Researcher: What is the target, and where does the binder sit on it?

Modeller: It is a bacterial P-II family nitrogen regulator. The binder, a 75-residue minibinder, lays its strands across a site made of helices and neighbouring loops. All structures and changes in binding here come from computation, not measurement.

Researcher: The target sequence is: MKEIKAFIRPNMLDAVLRALHEHPAFPGVTVLSVRGFGKVADRGPGTGYDTTEMAKLECIVDDEMADDVAVVIRDNASTGRPGDGKITISTLETVIRIRTGESGSSAIA

The starting binder, our first baseline, is: SELDPFRVRIAPGRDRRGRVTLYNAILVQDGPITEAQAAAIEALARRIQERFDVDVPAKLYPEDGIAILMIRLRQ

Structure prediction before any mutation:
């Protein structure tokens, strides 16, 4: 079982979500609006802000799906410019469905 | 042409069988999208719609130099 986290440009979120939605074996994704602290991105002069808005995606997938989901996210989130973000894939020890108490791969669906 | 400054990336959307059901054409340039460029992007979307009989909504982020054409293939 894997957790996928992606930090992407907010204006690429719709393309990513629509591409993921075409994959019905995909168990769903949580989206957060977050602020990253770092270098000033492609902002015009006069704004000098230290933080940049990003979209954070979180999903839990079976091991065999993880690479495919990550490729969909990367391909649809990429502009080719610095600041496109990052994807992390983490192995999960356990997943529990709150409603039923099911654990393991059956808890993802 | 007006679209020469753009880099274009094509990213597929796939169904549960692995078939491509859409493409996102992601157009990126340095600097903001001009009115002339926006008109050319919309005209490109219309040409693809007519050529392939598909729906091609376009979403533009002019300040960021980004445009996305979603090319929905026939079902």
């Amino acid at each position: 079982m894997k957790e996928i986290k992606a930090f992407i440009r907010p204006n690429m979120l719709d393309a990513v979500l629509r591409a993921l939605h075409e994959h019905p074996a995909f168990p769903g994704v949580t989206v957060l609006s977050v602020r990253g602290f770092g270098k000033v991105a492609d902002r015009g002069p006069g704004t000098g802000y230290d933080t940049t808005e990003m979209a954070k995606l979180e999903c839990i997938v079976d091991d065999e799906m993880a690479d495919d989901v990550a490729v969909v996210i990367r391909d649809n989130a990429s502009t080719g410019r610095p600041g496109d973000g990052k994807i992390t894939i983490s192995t999960l020890e356990t997943v529990i469905r709150i409603r039923t108490g099911e654990s393991g791969s059956s808890a993802i669906a | 042409s007006e679209l020469d400054p753009f880099r274009v990336r094509i990213a597929p959307g796939r169904d549960r069988r692995g078939r491509v059901t859409l493409y996102n054409a992601i157009l990126v340039q340095d600097g903001p999208i001009t009115e002339a460029q926006a008109a050319a992007i919309e005209a490109l979307a219309r040409r693809i719609q007519e050529r392939f009989d598909v729906d091609v909504p376009a979403k533009l982020y002019p300040e960021d130099g980004i445009a996305i054409l979603m090319i929905r293939l026939r079902q």

How does T21Q+R72D alter the way the binder recognises the target?

Modeller: Predicted recognition worsens. Binder Thr21, on the second strand, hydrogen-bonds to target Glu22, whereas Gln21 finds no lasting partner. Binder Asp72 and Arg74 form new salt bridges with target Arg18 and Glu22 respectively, but these apparently fail to compensate.

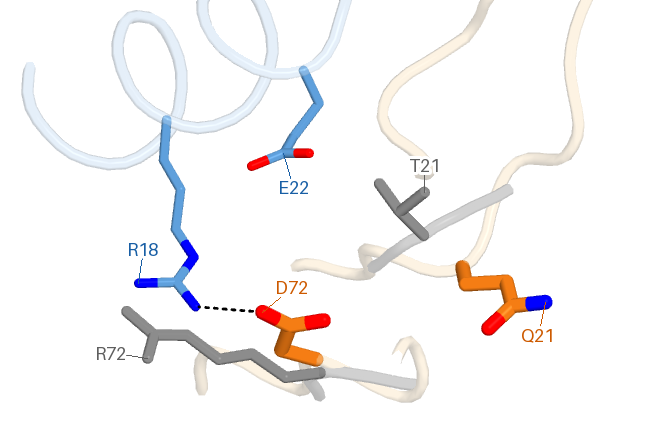
R72D and T21Q near target Arg18 and Glu22, with old side chains gray, new ones orange and target residues blue. These views use one predicted model apiece and draw its polar contacts as dashes; some don't hold up in repeat predictions, and the text doesn't count them.

Researcher: Does A11Y+R14I leave binding intact?

Modeller: No, it is predicted to impair binding. On the binder's first strand, Ala11 rests against target Asp75 and Asn76, while the bulkier Tyr11 keeps only Asp75. Binder Arg14 merely grazes the target, whereas Ile14 meets its Val72 and makes a backbone hydrogen bond with its Ala19. Either mutation could be responsible.

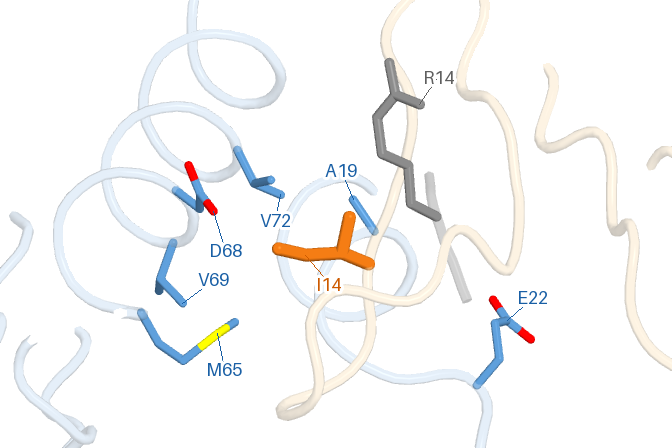
R14I with target residues including Ala19, Glu22 and Val72.

Researcher: Does V28H+I68Y reduce the binder's affinity for the target?

Modeller: Yes, predicted affinity falls sharply. In the baseline, binder Val28 lies against target Thr79 and Arg81, and binder Ile68 against target Met12 and Ala15. The variant cannot be placed reliably, perhaps because larger, more polar rings fit poorly at one or both spots.

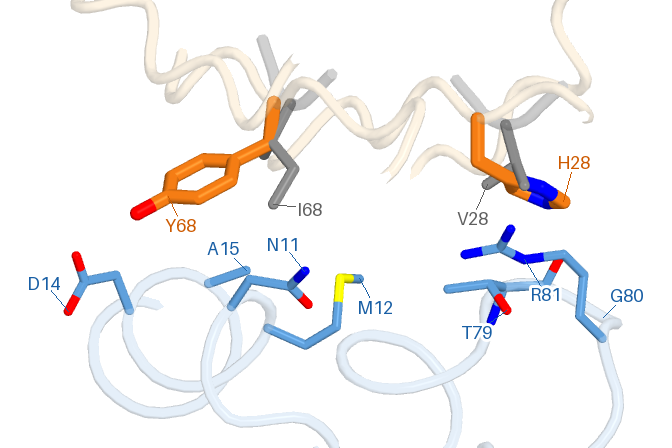
I68Y and V28H with target residues including Met12, Ala15, Thr79 and Arg81.

Researcher: How does A11G+I66L look for binding?

Modeller: Very promising: predicted binding improves greatly, and this becomes the baseline. On the binder's fourth strand, Leu66 meets target Asn11 and Met12, where Ile66 met target Arg81. Binder Gly11 only brushes target Asp75 and Asn76, but binder Pro12 now reaches Asp75, and binder Arg9 reaches target Thr79 and Gly80. Removing the methyl group may let the first strand settle closer, though this trial cannot divide the credit.

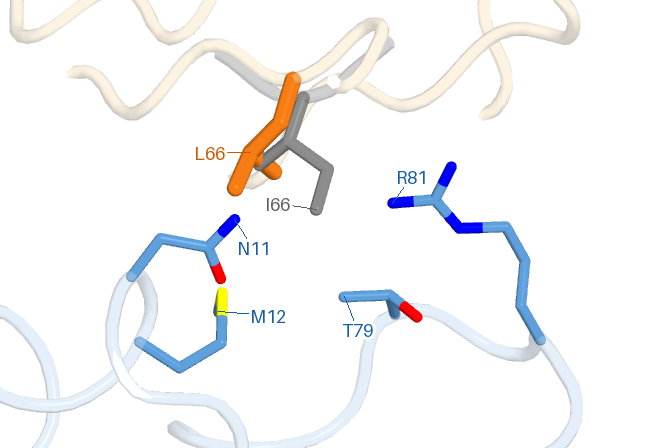
I66L with target Asn11, Met12, Thr79 and Arg81.

Researcher: How does G11T alter recognition of the target?

Modeller: Modelled recognition becomes much worse. Binder Thr11 touches target Asp75 and hydrogen-bonds to Asn76 beside it. However, binder Arg9 leaves target Ser78 and Thr79 for the backbone of Asp75. A side chain here seems to gain local contacts at a neighbour's expense.

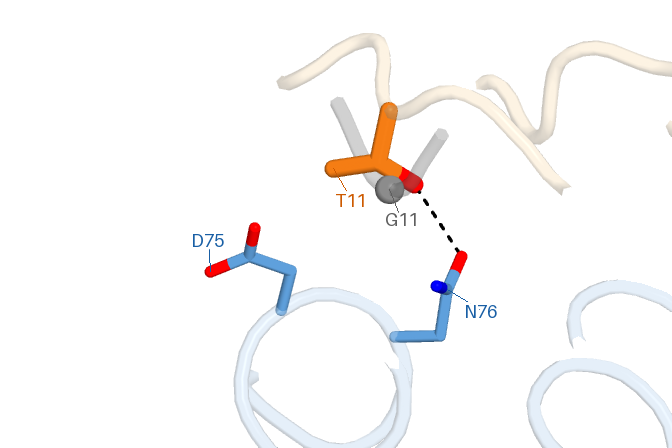
G11T with target Asp75 and Asn76.

Researcher: Does G13M leave binding intact?

Modeller: No, predicted binding suffers badly. Binder Gly13 skims target Ala19 and Glu22, while Met13 presses against both, plus target His23 and Val72. Binder Pro12 also loses its backbone hydrogen bond to target Asn76, suggesting that the added bulk displaces the strand.

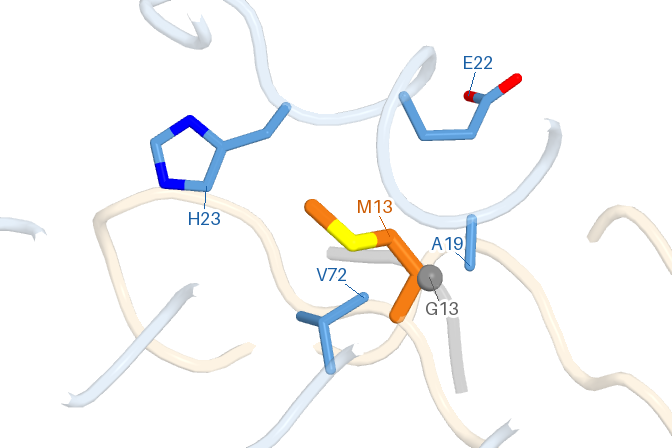
G13M with target Ala19, Glu22, His23 and Val72.

Researcher: Does Y61N reduce affinity?

Modeller: Yes, computed affinity drops steeply. Binder Tyr61, on the third strand, leans on target Asn11, and with asparagine no dependable bound arrangement emerges. The short amide probably cannot replace the ring's broad surface.

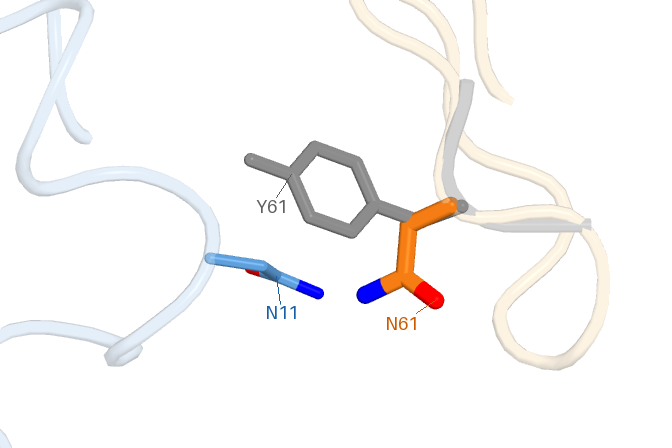
Y61N laid onto the baseline's pose, with target Asn11.

Researcher: How does L66I+I68K look for binding?

Modeller: Very poor; predicted binding deteriorates greatly. Binder residue 66 swaps target Asn11 and Met12 for Arg81 again. Binder Lys68 keeps the Met12 contact, hydrogen-bonds to the Asn11 backbone and forms a salt bridge with target Asp14, but loses target Ala15. Polar gains seem a weak substitute for nonpolar packing here, although the mutations' effects are entangled.

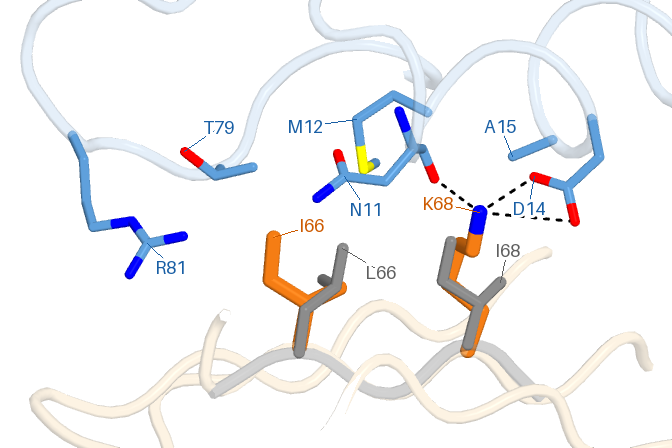
I68K and L66I with target residues including Asn11, Met12, Asp14, Ala15 and Arg81.

Researcher: How does G11V+R16V alter recognition?

Modeller: It is expected to worsen severely. Binder Gly11 lies by target Asp75 and Asn76, and Arg16, in a binder loop, touches target Pro24. The variant's placement is too uncertain to give contacts. Crowding by branched Val11 would echo the threonine result, but Val16 may contribute.

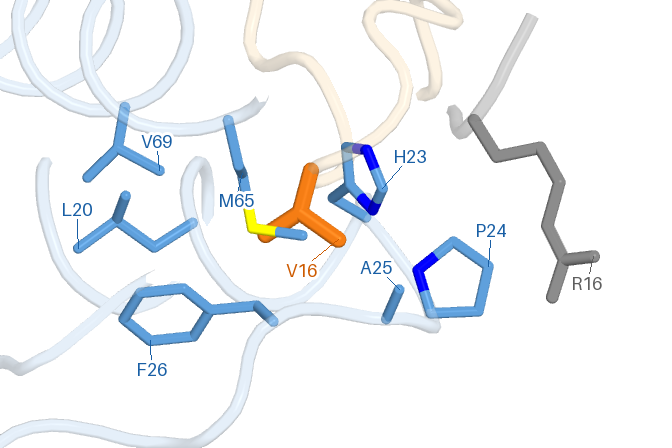
R16V laid onto the baseline's pose, with target residues including His23, Pro24 and Ala25.

Researcher: Does R14F+L66K leave binding intact?

Modeller: No, modelled binding is heavily impaired. Binder Phe14 keeps the backbone hydrogen bond that Arg14 now makes with target His23, and adds contact with target Val72. Binder Lys66 still touches target Asn11 and Met12, and both it and binder Tyr61 gain hydrogen bonds to Asn11. These contacts don't explain the loss, though placing a charge against methionine may be costly.

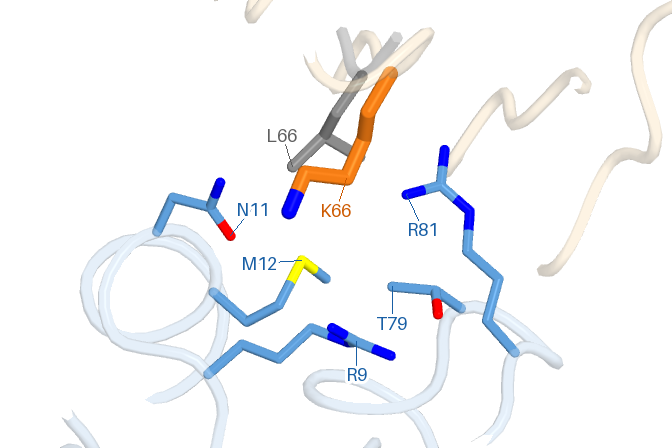
L66K with target residues including Asn11, Met12 and Arg81.

Researcher: Does Y61K+L66F reduce the binder's affinity?

Modeller: Yes, a large decrease is predicted. Binder Tyr61 and Leu66 both contact target Asn11 in the baseline, and the variant has no convincing position on the target. Losing the ring at 61, crowding at 66, or both could account for that.

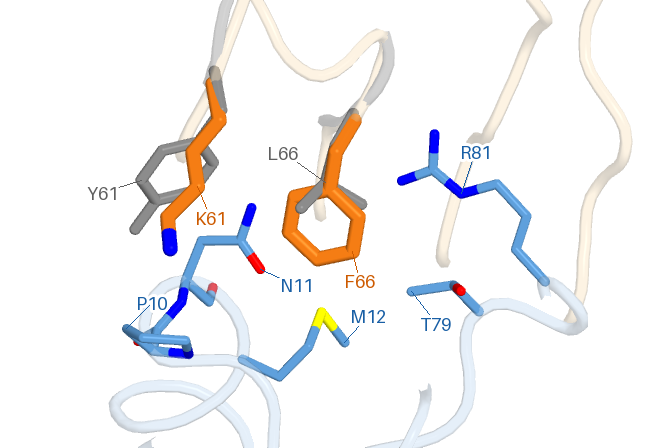
L66F and Y61K laid onto the baseline's pose, with target residues including Asn11 and Met12.

Researcher: How does R9E+R16Y look for binding?

Modeller: Poor; computed binding is far weaker, with no trustworthy bound structure. Binder Arg9 hydrogen-bonds to the side chain and backbone of target Ser78 and lies along that loop. Glutamate is shorter, oppositely charged and cannot donate those bonds. That is a plausible cause, but binder residue 16, by target Pro24, changes too.

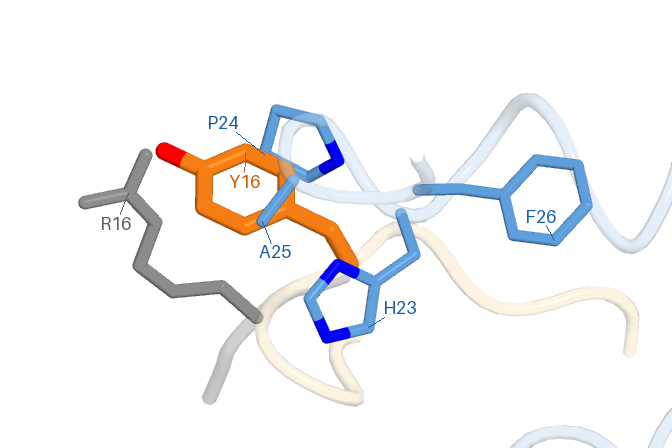
R16Y laid onto the baseline's pose, with target His23, Pro24, Ala25 and Phe26.

Researcher: How does P12K alter the way the binder recognises the target?

Modeller: Predicted recognition improves, and the mutation joins the baseline. Binder Lys12 gives up proline's contact with target Asp75 but keeps the backbone hydrogen bond to target Asn76. Binder Leu22 gains target Ala19, and binder Arg72 no longer sits near the like-charged target Arg18. That repulsion also disappears with G13M, so its relief is no guarantee. Removing proline's constraint may let the strand seat better.

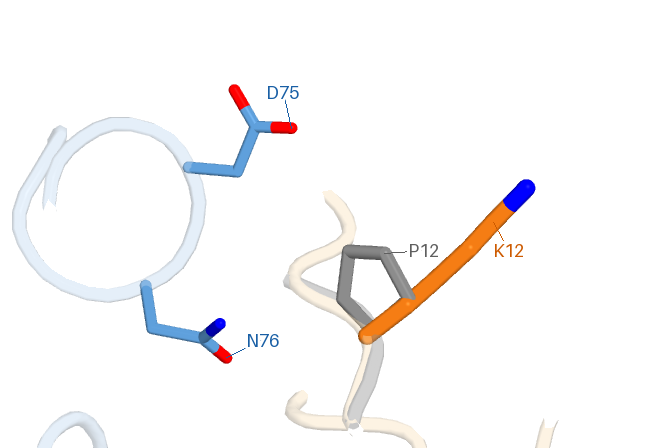
P12K with target Asp75 and Asn76.

Researcher: Does R14T leave binding intact?

Modeller: No, binding is expected to weaken. Binder Arg14 pairs its backbone with that of target His23, whereas Thr14 loses this hydrogen bond and only grazes that stretch. The side chain may matter indirectly, by influencing where the backbone lies.

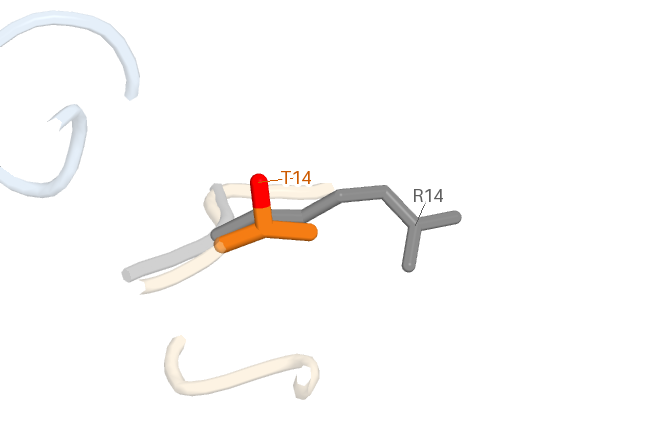
R14T, with no target residue near enough to be drawn.

Researcher: Does L22F reduce affinity for the target?

Modeller: Yes, modelled affinity decreases. On the binder's second strand, Leu22 and Phe22 both touch target Arg18, Ala19 and Glu22, so the contacts offer no explanation. A rigid ring may fit this helix surface less well.

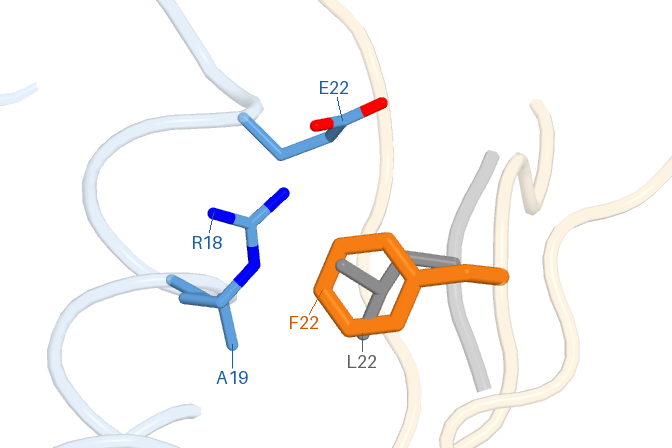
L22F with target Arg18, Ala19 and Glu22.

Researcher: How does R16S look for binding?

Modeller: Unremarkable, with predicted binding about the same, so the baseline keeps arginine. Binder Arg16 touches target His23 and Pro24, and Ser16 retains only Pro24. The long, charged side chain appears dispensable, which points suspicion at G11V and R9E in the earlier paired trials.

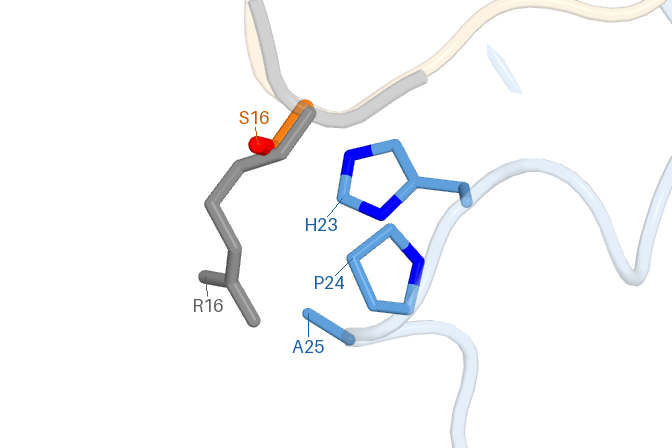
R16S with target His23, Pro24 and Ala25.

Researcher: How does V28T alter recognition?

Modeller: Predicted recognition is essentially unchanged, and valine stays. Binder Thr28 meets target Thr79 and Arg81 just as Val28 does, while binder Ile26 gains contact with Thr79. Threonine resembles valine in shape, which may matter more here than polarity.

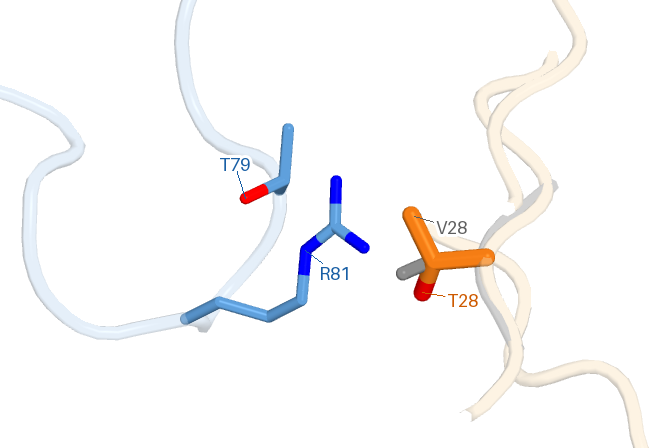
V28T with target Thr79 and Arg81.

Researcher: Does L22V+N24E leave binding intact?

Modeller: No, predicted binding is far worse, and the variant cannot be positioned with confidence. Binder Asn24 bridges the target's Ala15 backbone and Asn76 through hydrogen bonds, and glutamate lacks its amide donor. Valine also shortens binder residue 22's reach toward target Arg18, Ala19 and Glu22. Either change could do the damage.

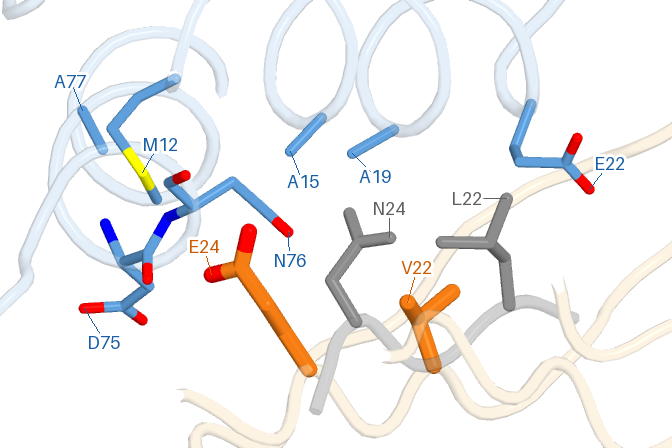
N24E and L22V laid onto the baseline's pose, with target residues including Ala15, Ala19, Glu22 and Asn76.

Researcher: Does Y61F reduce the binder's affinity?

Modeller: No, computed affinity seems steady, and the baseline keeps tyrosine. Binder Phe61 rests on target Asn11 as Tyr61 does. Together with Y61N, this suggests that the ring matters and the hydroxyl adds little.

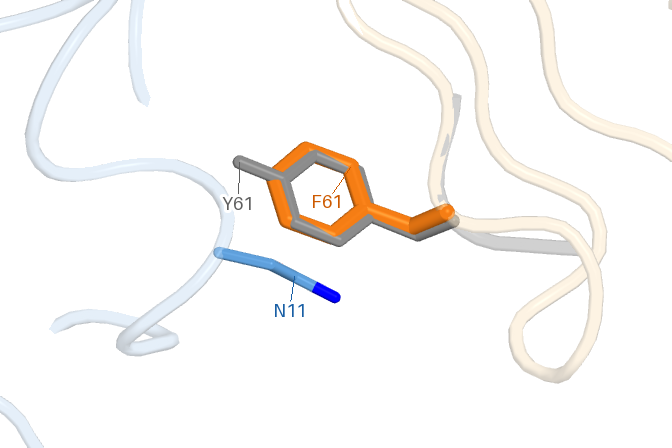
Y61F with target Asn11.

Researcher: Which design is best overall?

Modeller: The one carrying A11G+P12K+I66L, which is predicted to bind far better than the start, with a confidently modelled interface.

Its sequence is: SELDPFRVRIGKGRDRRGRVTLYNAILVQDGPITEAQAAAIEALARRIQERFDVDVPAKLYPEDGLAILMIRLRQ

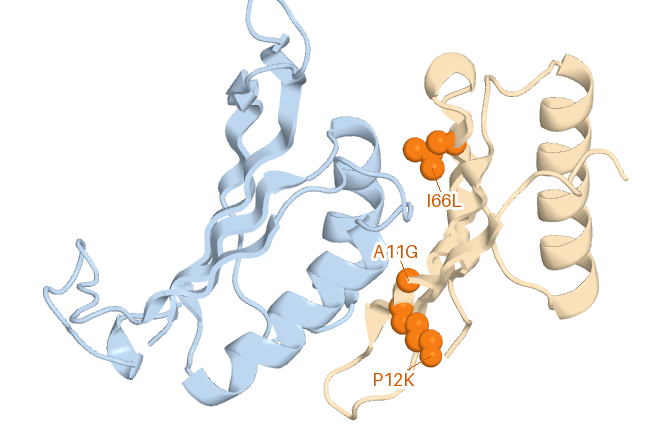
The final complex, with the target pale blue, the binder pale orange and side chains that differ from the start as orange spheres.

Researcher: What does this target want from a binder?

Modeller: The predictions favor a first strand that lies close to it. That means glycine at binder positions 11 and 13, lysine over proline at 12, and backbone hydrogen bonds from Lys12 and Arg14 to target Asn76 and His23. Binder Arg9 seems well suited to the target loop from Ser78 to Gly80.

Around target Asn11, Met12 and Ala15, they favor aliphatic side chains, binder Leu66 and Ile68, with an aromatic ring at 61. On the binder's second strand, they favor Leu22 against the helix and keeping the hydrogen bonds of Thr21 and Asn24. The evidence for binder positions 9, 21, 24, 66 and 68 comes only from paired mutations, so it is less certain. Position 16 tolerates serine, and 28 tolerates threonine.

The predictions argue against bulk at binder positions 11 and 13, phenylalanine at 22, losing the ring at 61 and, more tentatively, lysine at 66 or 68. They also suggest that a new salt bridge or hydrogen bond offers little when it disturbs the fit around it.